User: The target is an acyl-CoA thioesterase from Bacillota.

Target sequence: MKEPFRAKQSEVAISNLMQPFQSNTYGKIHGGEIMKMMDNAAGIIAHRHCRTFIATARVDQMEFHIPISIGNLVICEGRLTYVGKHSMEVMVTVLVDDLDADSPLKVALTSYFTLVAIDKNGKPVPVPPLEVVTEEDKKLYEEGKARYLAYKASREEHS

Starting minibinder: MTYSEEGNKKTLTFKFDKDGTEYYAKFTLTKSDDGIKKIDIEYSADNDDDDDDVYFFPFIKDLLVLFFDIVEQ

Predicted complex (target, then binder):
């Protein structure tokens, strides 16, 4: 008998059936509710990787391509893509399942959360390296590094 | 905290001081005619020459939640 299935430590999926109290009066789910789910997914991954306290340091641009409604099943999938010295980048993809429709899952958005490992005093601590094995792992790692470098470059140009 | 609207954009700007450091964050919701919502996030943080950004913007999650609560009414 195999052990129960468990997602890889560098990946997580969390889901929620969207409820009326999470919506505006027109039945559309508040973006803040979705952002909180995404942050939770990212936090789980970051915590597993570093086993320390964490803080969300950066949230990249979000672009919602479809509305999310009461009764939709929302699935947040997180994947650790890049690590620096003290930071971890998590790619979070939001999928929507309209349970009443005969249609495939739809991607509502993908965004990147950067989290920093910290000690009990809030000071940054080193994170373990990310194991990059497959060609897909390498691609995501290189793309994550590129996002970091682009962010760093944009800060230096604000002078 | 400053709120502004211009056409299809809603912008919320936060400026505050914490432990002697001044922080600035600007969040913009742009809603296109086809219903796509784009959230742009701009914030000031300490410059660091390391590969990592060892500094984080305090309260970023809380500020984003507040932003969504304000602009999605």
């Amino acid at each position: 008998m195999k052990e129960p299935f468990r997602a890889k430590q560098s990946e997580v999926a969390i889901s929620n059936l969207m409820q009326p109290f999470q919506s505006n009066t027109y039945g559309k789910i508040h973006g803040g509710e979705i952002m909180k789910m995404m942050d939770n997914a990212a936090g789980i991954i970051a915590h597993r990787h570093c086993r320390t306290f964490i803080a969300t340091a950066r949230v990249d641009q979000m672009e919602f391509h479809i509305p999310i409604s009461i009764g939709n099943l929302v699935i947040c999938e997180g994947r650790l893509t890049y690590v620096g010295k003290h930071s971890m980048e998590v790619m979070v993809t939001v999928l929507v399942d309209d349970l009443d429709a005969d249609s495939p899952l739809k991607v509502a958005l993908t965004s990147y959360f950067t989290l920093v490992a910290i000690d009990k005093n809030g000071k940054p601590v080193p994170v373990p390296p990310l194991e990059v094995v497959t060609e897909e792992d390498k691609k995501l790692y290189e793309e994550g590094k590129a996002r970091y470098l682009a962010y760093k470059a944009s800060r230096e140009e604000h002078s | 905290m400053t709120y502004s609207e211009e056409g299809n954009k809603k912008t919320l700007t936060f400026k505050f001081d914490k432990d002697g450091t001044e922080y600035y964050a600007k969040f913009t919701l742009t809603k296109s005619d086809d219903g796509i919502k784009k959230i742009d996030i701009e914030y000031s943080a300490d410059n660091d020459d390391d590969d990592d950004d060892v500094y984080f913007f305090p309260f970023i999650k809380d500020l984003l939640v507040l932003f969504f609560d304000i602009v999605e009414q």

All structures and binding effects here are model predictions, so experiments might show something different. What does p.Ile39Val + p.Lys61Arg do to the binder?

Model: This mutant is predicted to bind more tightly and becomes the baseline. On the binder's helix, Arg61 keeps lysine's salt bridge to target Asp39, packs against Lys36 instead of Met35 and Asp39, and adds a hydrogen bond to Asn40. On the binder's fourth strand, Val39 retains the backbone bond to target Met62 while its packing moves from Phe64 to Met62. Arginine's broad charged head may help by reaching neighboring polar groups, but neither mutation is isolated.

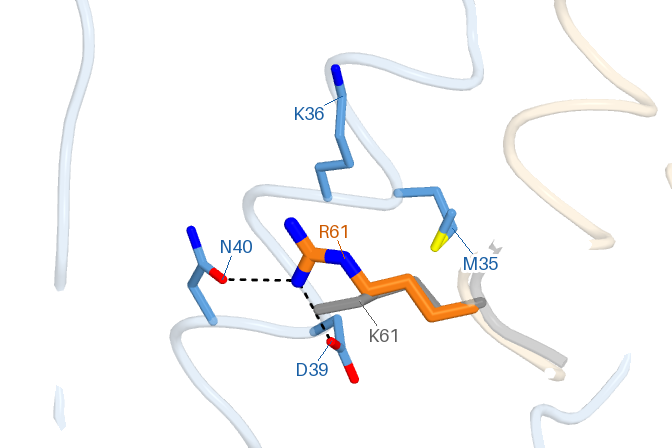
Binder p.Lys61Arg, with the old side chain gray, the new one orange, and target Met35, Lys36, Asp39 and Asn40 blue. Each close-up shows one of several predicted models, with close polar atoms joined by dashes; the description keeps to bonds found in a majority of the models.

User: What about p.Val54Tyr + p.Phe57Pro + p.Phe68Tyr?

Model: It is predicted to bind far more weakly, and cannot be placed reliably on the target. In the baseline, binder Val54 rests on target Ser87, Thr114 and Val116, binder Phe57 grazes the surface, and binder Phe68 covers target Gly31, Gly32, Met35 and Met62. Extra bulk, a stiffened loop or a buried hydroxyl could each be responsible.

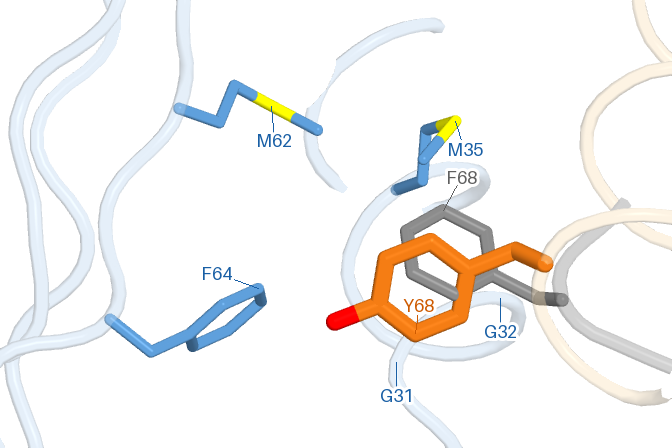
Binder p.Phe68Tyr with target Gly31, Gly32, Met35, Met62 and Phe64.

User: And p.Asp53Lys + p.Phe68Leu?

Model: Weaker binding is predicted. Reversing the charge at binder loop position 53 removes a hydrogen bond to target His86. Binder Leu68 still meets the target's glycines and touches Phe64, but leaves Met35 and Met62, suggesting that it fills this patch less completely than a ring.

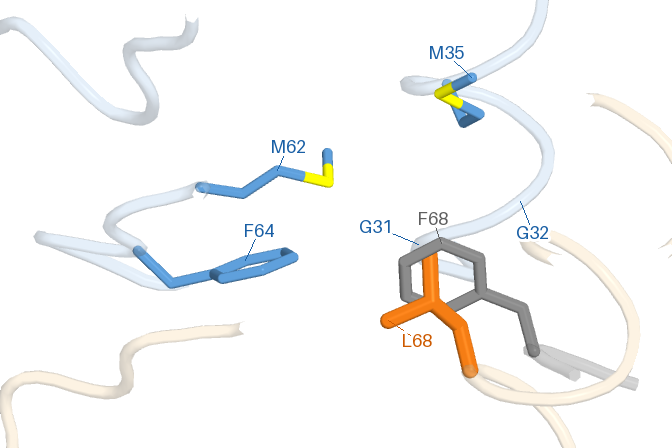
Binder p.Phe68Leu beside target Gly31, Gly32, Met35, Met62 and Phe64.

User: How does p.Asn47Ser + p.Asp52Leu fare?

Model: It is predicted to bind about as tightly as the baseline, which stays. Both mutations lie in a binder loop. Ser47 hydrogen-bonds to target Arg155 as asparagine does, now through its backbone. Binder Asp52 only brushes target Tyr148, whereas leucine lies against His86, Val116 and Pro124. Binder Tyr55 meanwhile loses target Arg155, perhaps offsetting the added packing.

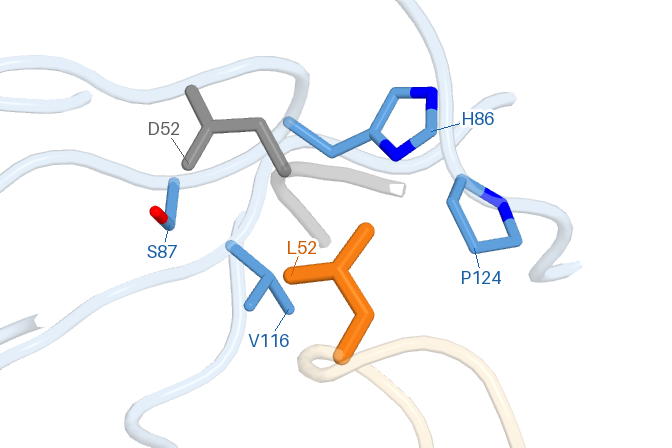
Binder p.Asp52Leu, with the old binder overlaid on the new pose, near target His86, Ser87, Val116 and Pro124.

User: What happens with p.Tyr43Ile + p.Glu72Met?

Model: This pair is predicted to bind more weakly. On the binder's strand, Tyr43 contacts target Arg58 and Tyr151 and hydrogen-bonds to the Val59 backbone; isoleucine keeps only Arg58. Near the binder's end, Met72 trades target His30 and a bond to the Gly31 backbone for packing on Phe64. Both mutations sacrifice hydrogen bonds, a plausible cost.

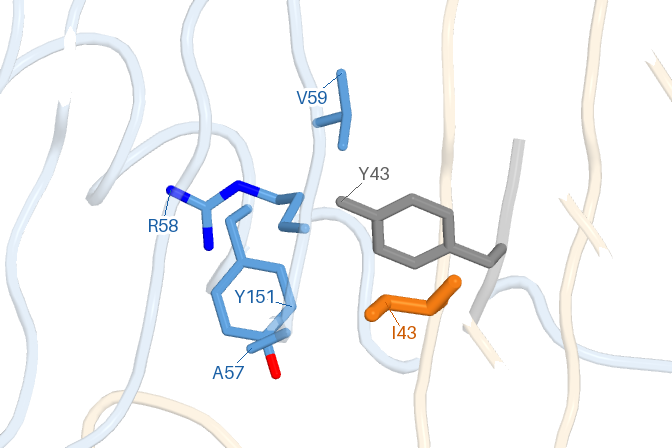
Binder p.Tyr43Ile with target Ala57, Arg58, Val59 and Tyr151.

User: And p.Tyr43Glu + p.Arg61Lys?

Model: Predicted binding is essentially unchanged, so the baseline stands. Binder Glu43 gives up tyrosine's contacts but hydrogen-bonds to target Tyr151 and, through its backbone, Arg155. Binder Lys61 preserves the salt bridge to target Asp39 while losing Asn40. The new polar contacts may compensate for those lost.

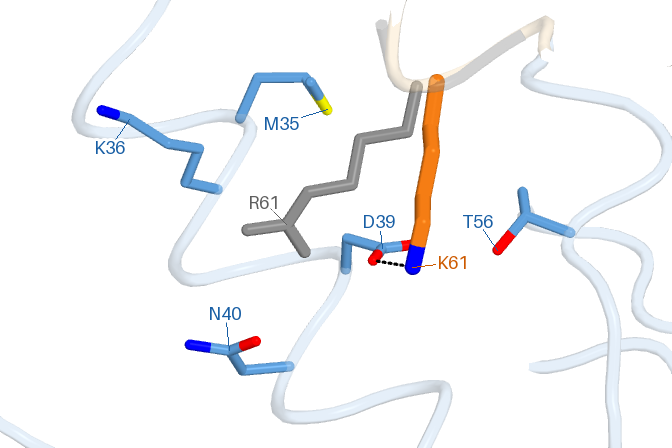
Binder p.Arg61Lys among target Met35, Lys36, Asp39, Asn40 and Thr56.

User: What does p.Lys37Arg + p.Ile41Thr + p.Ala45Thr do?

Model: The mutant is predicted to bind more tightly, and all three strand mutations enter the baseline. Binder Arg37 keeps the backbone bond and packing with target Phe64. Where binder Ile41 simply leans on target Val59, threonine hydrogen-bonds to its backbone. Binder Thr45 has no lasting contact, while binder Tyr43 and Leu64 gain packing on target Val59 and Met62, respectively. The Thr41 hydroxyl may suit the target's strand edge, though its share cannot be separated.

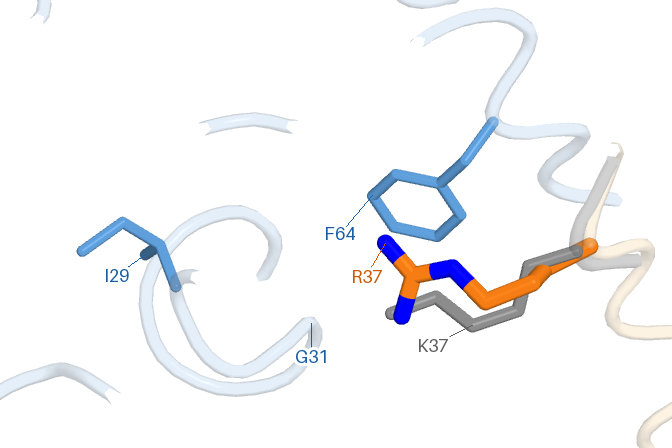
Binder p.Lys37Arg near target Ile29, Gly31 and Phe64.

User: How about p.Val39Tyr + p.Asp50Ser?

Model: It is predicted to bind about equally well and is not kept. Binder Tyr39 maintains valine's contacts with target Met62 and extends to Phe64, but binder Arg37 stops packing there, so the ring may merely replace a neighbor's contribution. In the loop, binder Ser50 loses only a faint contact with target Lys152.

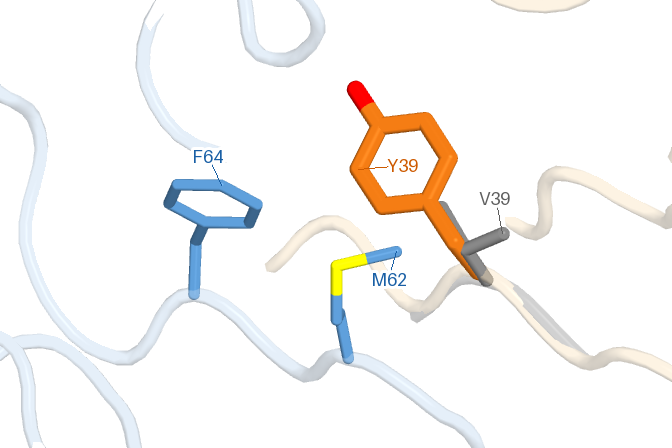
Binder p.Val39Tyr beside target Met62 and Phe64.

User: And p.Ser44Gln + p.Asp48His?

Model: Predicted binding holds level, leaving the baseline in place. Binder Gln44 touches target His158 just as serine does. Binder His48 reaches target Ser159, where aspartate has no stable partner, but touching the very end of the chain appears to add little.

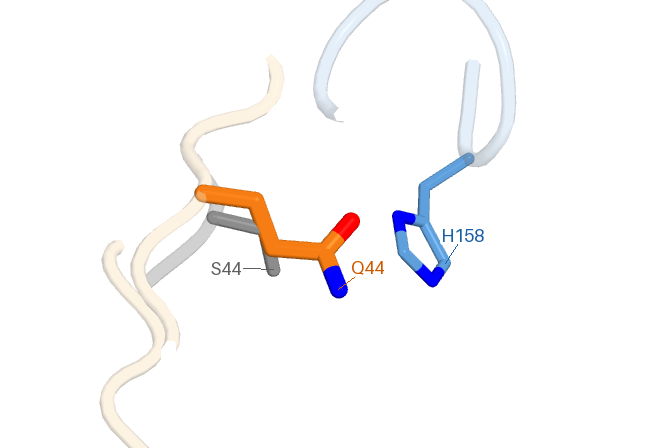
Binder p.Ser44Gln next to target His158.

User: What comes of p.Asp51Ser + p.Asp53Ala?

Model: This mutant is predicted to bind much like the baseline and is not adopted. Binder position 51 loses its salt bridge to target Lys85. Binder position 53 loses hydrogen bonds to target Lys85 and Ser87, along with packing that includes Tyr148. The contacts do not explain why so much loss is tolerated.

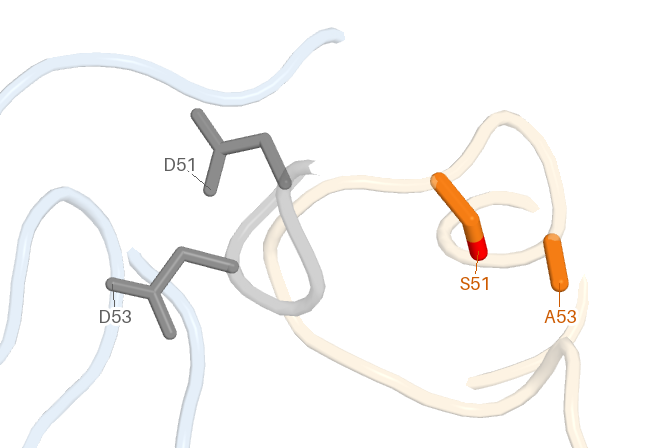
Binder p.Asp51Ser + p.Asp53Ala, with the old binder overlaid on the new pose and no target residue near enough to draw.

User: What about p.Lys38Met + p.Leu64Trp + p.Phe68Ser?

Model: Far weaker binding is predicted. Binder Ser68 hydrogen-bonds to the backbone of target Gly31 and Gly32, but surrenders the ring's packing across them and Met35, Met62 and Phe64. Binder Trp64, despite its size, loses target Val59, and binder Met38 loses target Glu63. The new hydrogen bonds probably cannot repay the lost hydrophobic burial.

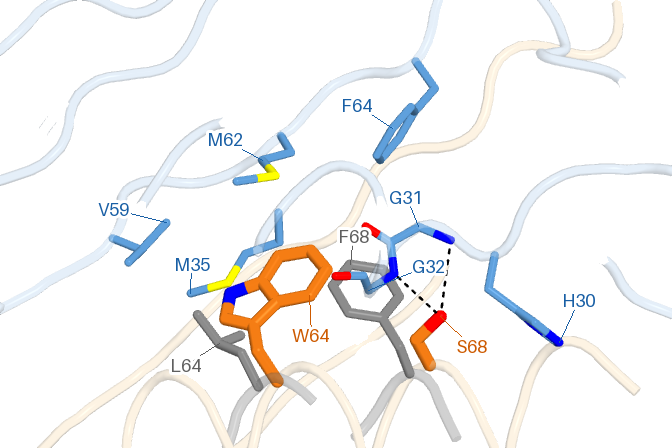
Binder p.Leu64Trp + p.Phe68Ser with target Gly31, Gly32, Met35, Val59, Met62 and Phe64.

User: How does p.Ser44Tyr + p.Val65Ile fare?

Model: It is predicted to bind more tightly and takes over as the baseline. Binder Tyr44 spans target Arg155 as well as His158, and neighboring binder Thr45 gains a backbone-to-backbone bond with target Arg155. On the helix, binder Ile65 meets target Lys36, as valine does. The ring may steady the target's terminal segment better than serine or glutamine, although isoleucine's extra bulk could also contribute.

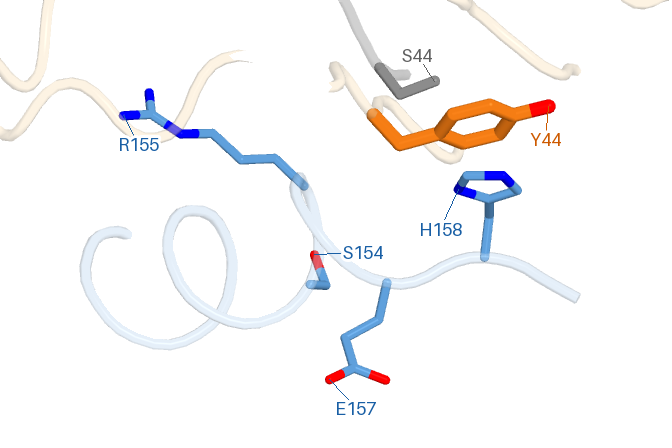
Binder p.Ser44Tyr alongside target Ser154, Arg155, Glu157 and His158.

User: And p.Tyr43Gln + p.Phe68Leu + p.Glu72Asp?

Model: The mutant is predicted to bind more weakly, in a shifted position. Binder Gln43 bonds to the backbone of target Ala57, abandoning Arg58 and Val59. Binder Leu68 retains target Gly31, Met35 and Phe64 but loses Gly32 and Met62. The shorter binder Asp72 no longer bonds to target Gly31.

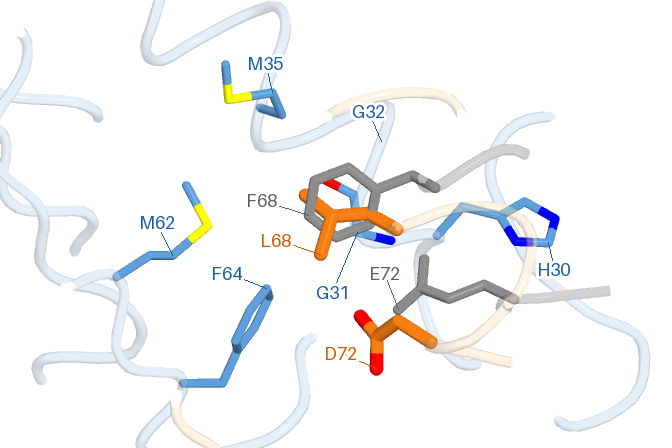
Binder p.Phe68Leu + p.Glu72Asp near target His30, Gly31, Gly32, Met35, Met62 and Phe64.

User: What about just p.Tyr43Gln + p.Phe68Leu?

Model: This pair is predicted to bind far more weakly than the baseline. Binder Gln43 contacts target Ala57 and Arg58 but misses Val59, and binder Leu68 keeps only the target's glycines. The triple mutant's shifted position preserves more hydrophobic contact, which may explain its smaller loss.

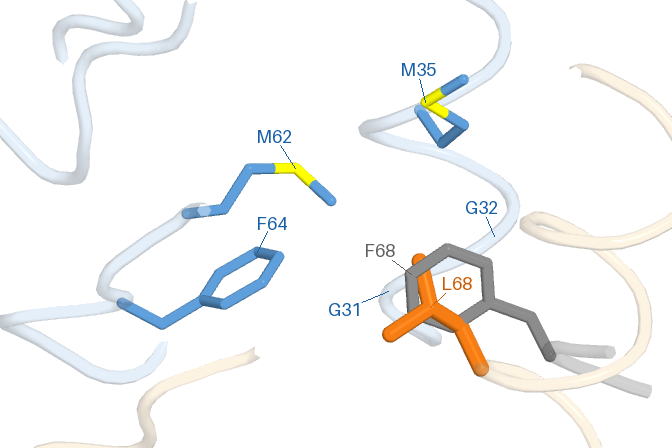
Binder p.Phe68Leu with target Gly31, Gly32, Met35, Met62 and Phe64.

User: What does p.Tyr43Gln + p.Asp69Asn do?

Model: Predicted binding is far weaker, even with binder Phe68 intact. Binder Gln43 again swaps the backbone of target Val59 for that of Ala57, and along the strand, binder Thr41 loses packing on target Val59 and binder Thr45 lets go of target Arg155. Binder position 69 hardly engages the target either way, making glutamine the likelier cause.

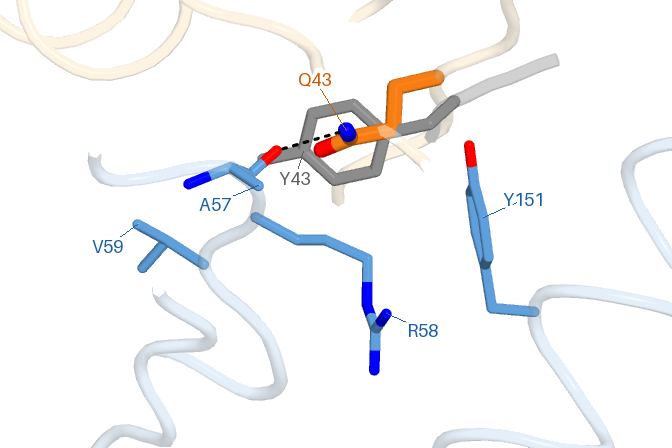
Binder p.Tyr43Gln beside target Ala57, Arg58, Val59 and Tyr151.

User: And p.Tyr43Gln + p.Arg61Lys + p.Asp69Asn?

Model: It too is predicted to bind far more weakly. Binder Gln43 reaches target Ala57, Arg58 and Tyr151 but lacks Val59. Binder Lys61 holds the salt bridge to target Asp39 and exchanges Asn40 for Met35, while binder Asn69 finds no steady partner. Lysine evidently offers no rescue.

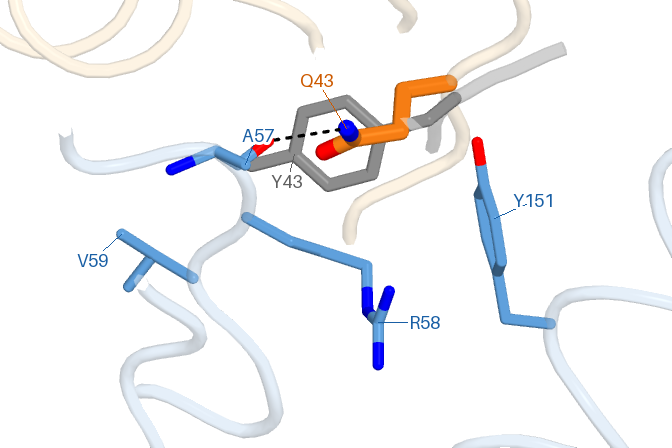
Binder p.Tyr43Gln with target Ala57, Arg58, Val59 and Tyr151.

User: How about p.Phe68Leu + p.Glu72Asp?

Model: Much weaker binding is predicted, so the baseline remains. Binder Asp72 preserves the bond to target Gly31, but binder Leu68 loses target Met35, Met62 and Phe64, and some strand contacts also disappear. With binder Tyr43 still present, this points toward the missing phenyl ring.

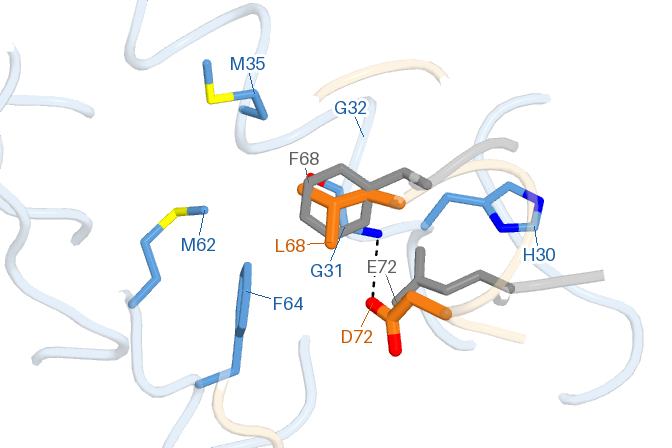
Binder p.Phe68Leu + p.Glu72Asp beside target His30, Gly31, Gly32, Met35, Met62 and Phe64.

User: Which design is best overall?

Model: The baseline carrying p.Lys37Arg + p.Ile39Val + p.Ile41Thr + p.Ser44Tyr + p.Ala45Thr + p.Lys61Arg + p.Val65Ile is predicted to bind far more tightly than the start, with a confidently modelled interface.

Final sequence: MTYSEEGNKKTLTFKFDKDGTEYYAKFTLTKSDDGIRKVDTEYYTDNDDDDDDVYFFPFIRDLLILFFDIVEQ

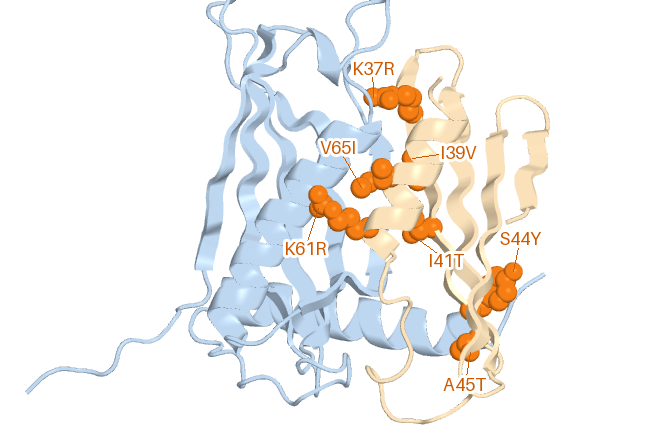
The final complex, with the target pale blue, the binder pale orange and the mutated side chains as orange spheres.

User: What does this target want from a binder?

Model: The predictions favor a strand paired with the target's strand edge, beside a helix covering its hydrophobic patch. Binder positions 37 and 39 bond through their backbones to target Phe64 and Met62 and tolerate different side chains. Binder Thr41 and Tyr43 offer hydroxyls to the backbone of target Val59, and an aromatic residue at binder position 44, introduced together with Ile65, lies along target Arg155 and His158.

On the helix, they favor binder Phe68 over target Gly31, Gly32, Met35, Met62 and Phe64, aliphatic side chains at binder positions 64 and 65, and a positive charge at 61 facing target Asp39. The binder's acidic loop accepts several substitutions with little predicted effect.

They disfavor leucine, serine or tyrosine at binder position 68 and glutamine or isoleucine at 43, although glutamate there is tolerated alongside Lys61. Because every mutant combines mutations, these preferences are inferences, best supported for keeping Phe68 and avoiding Gln43.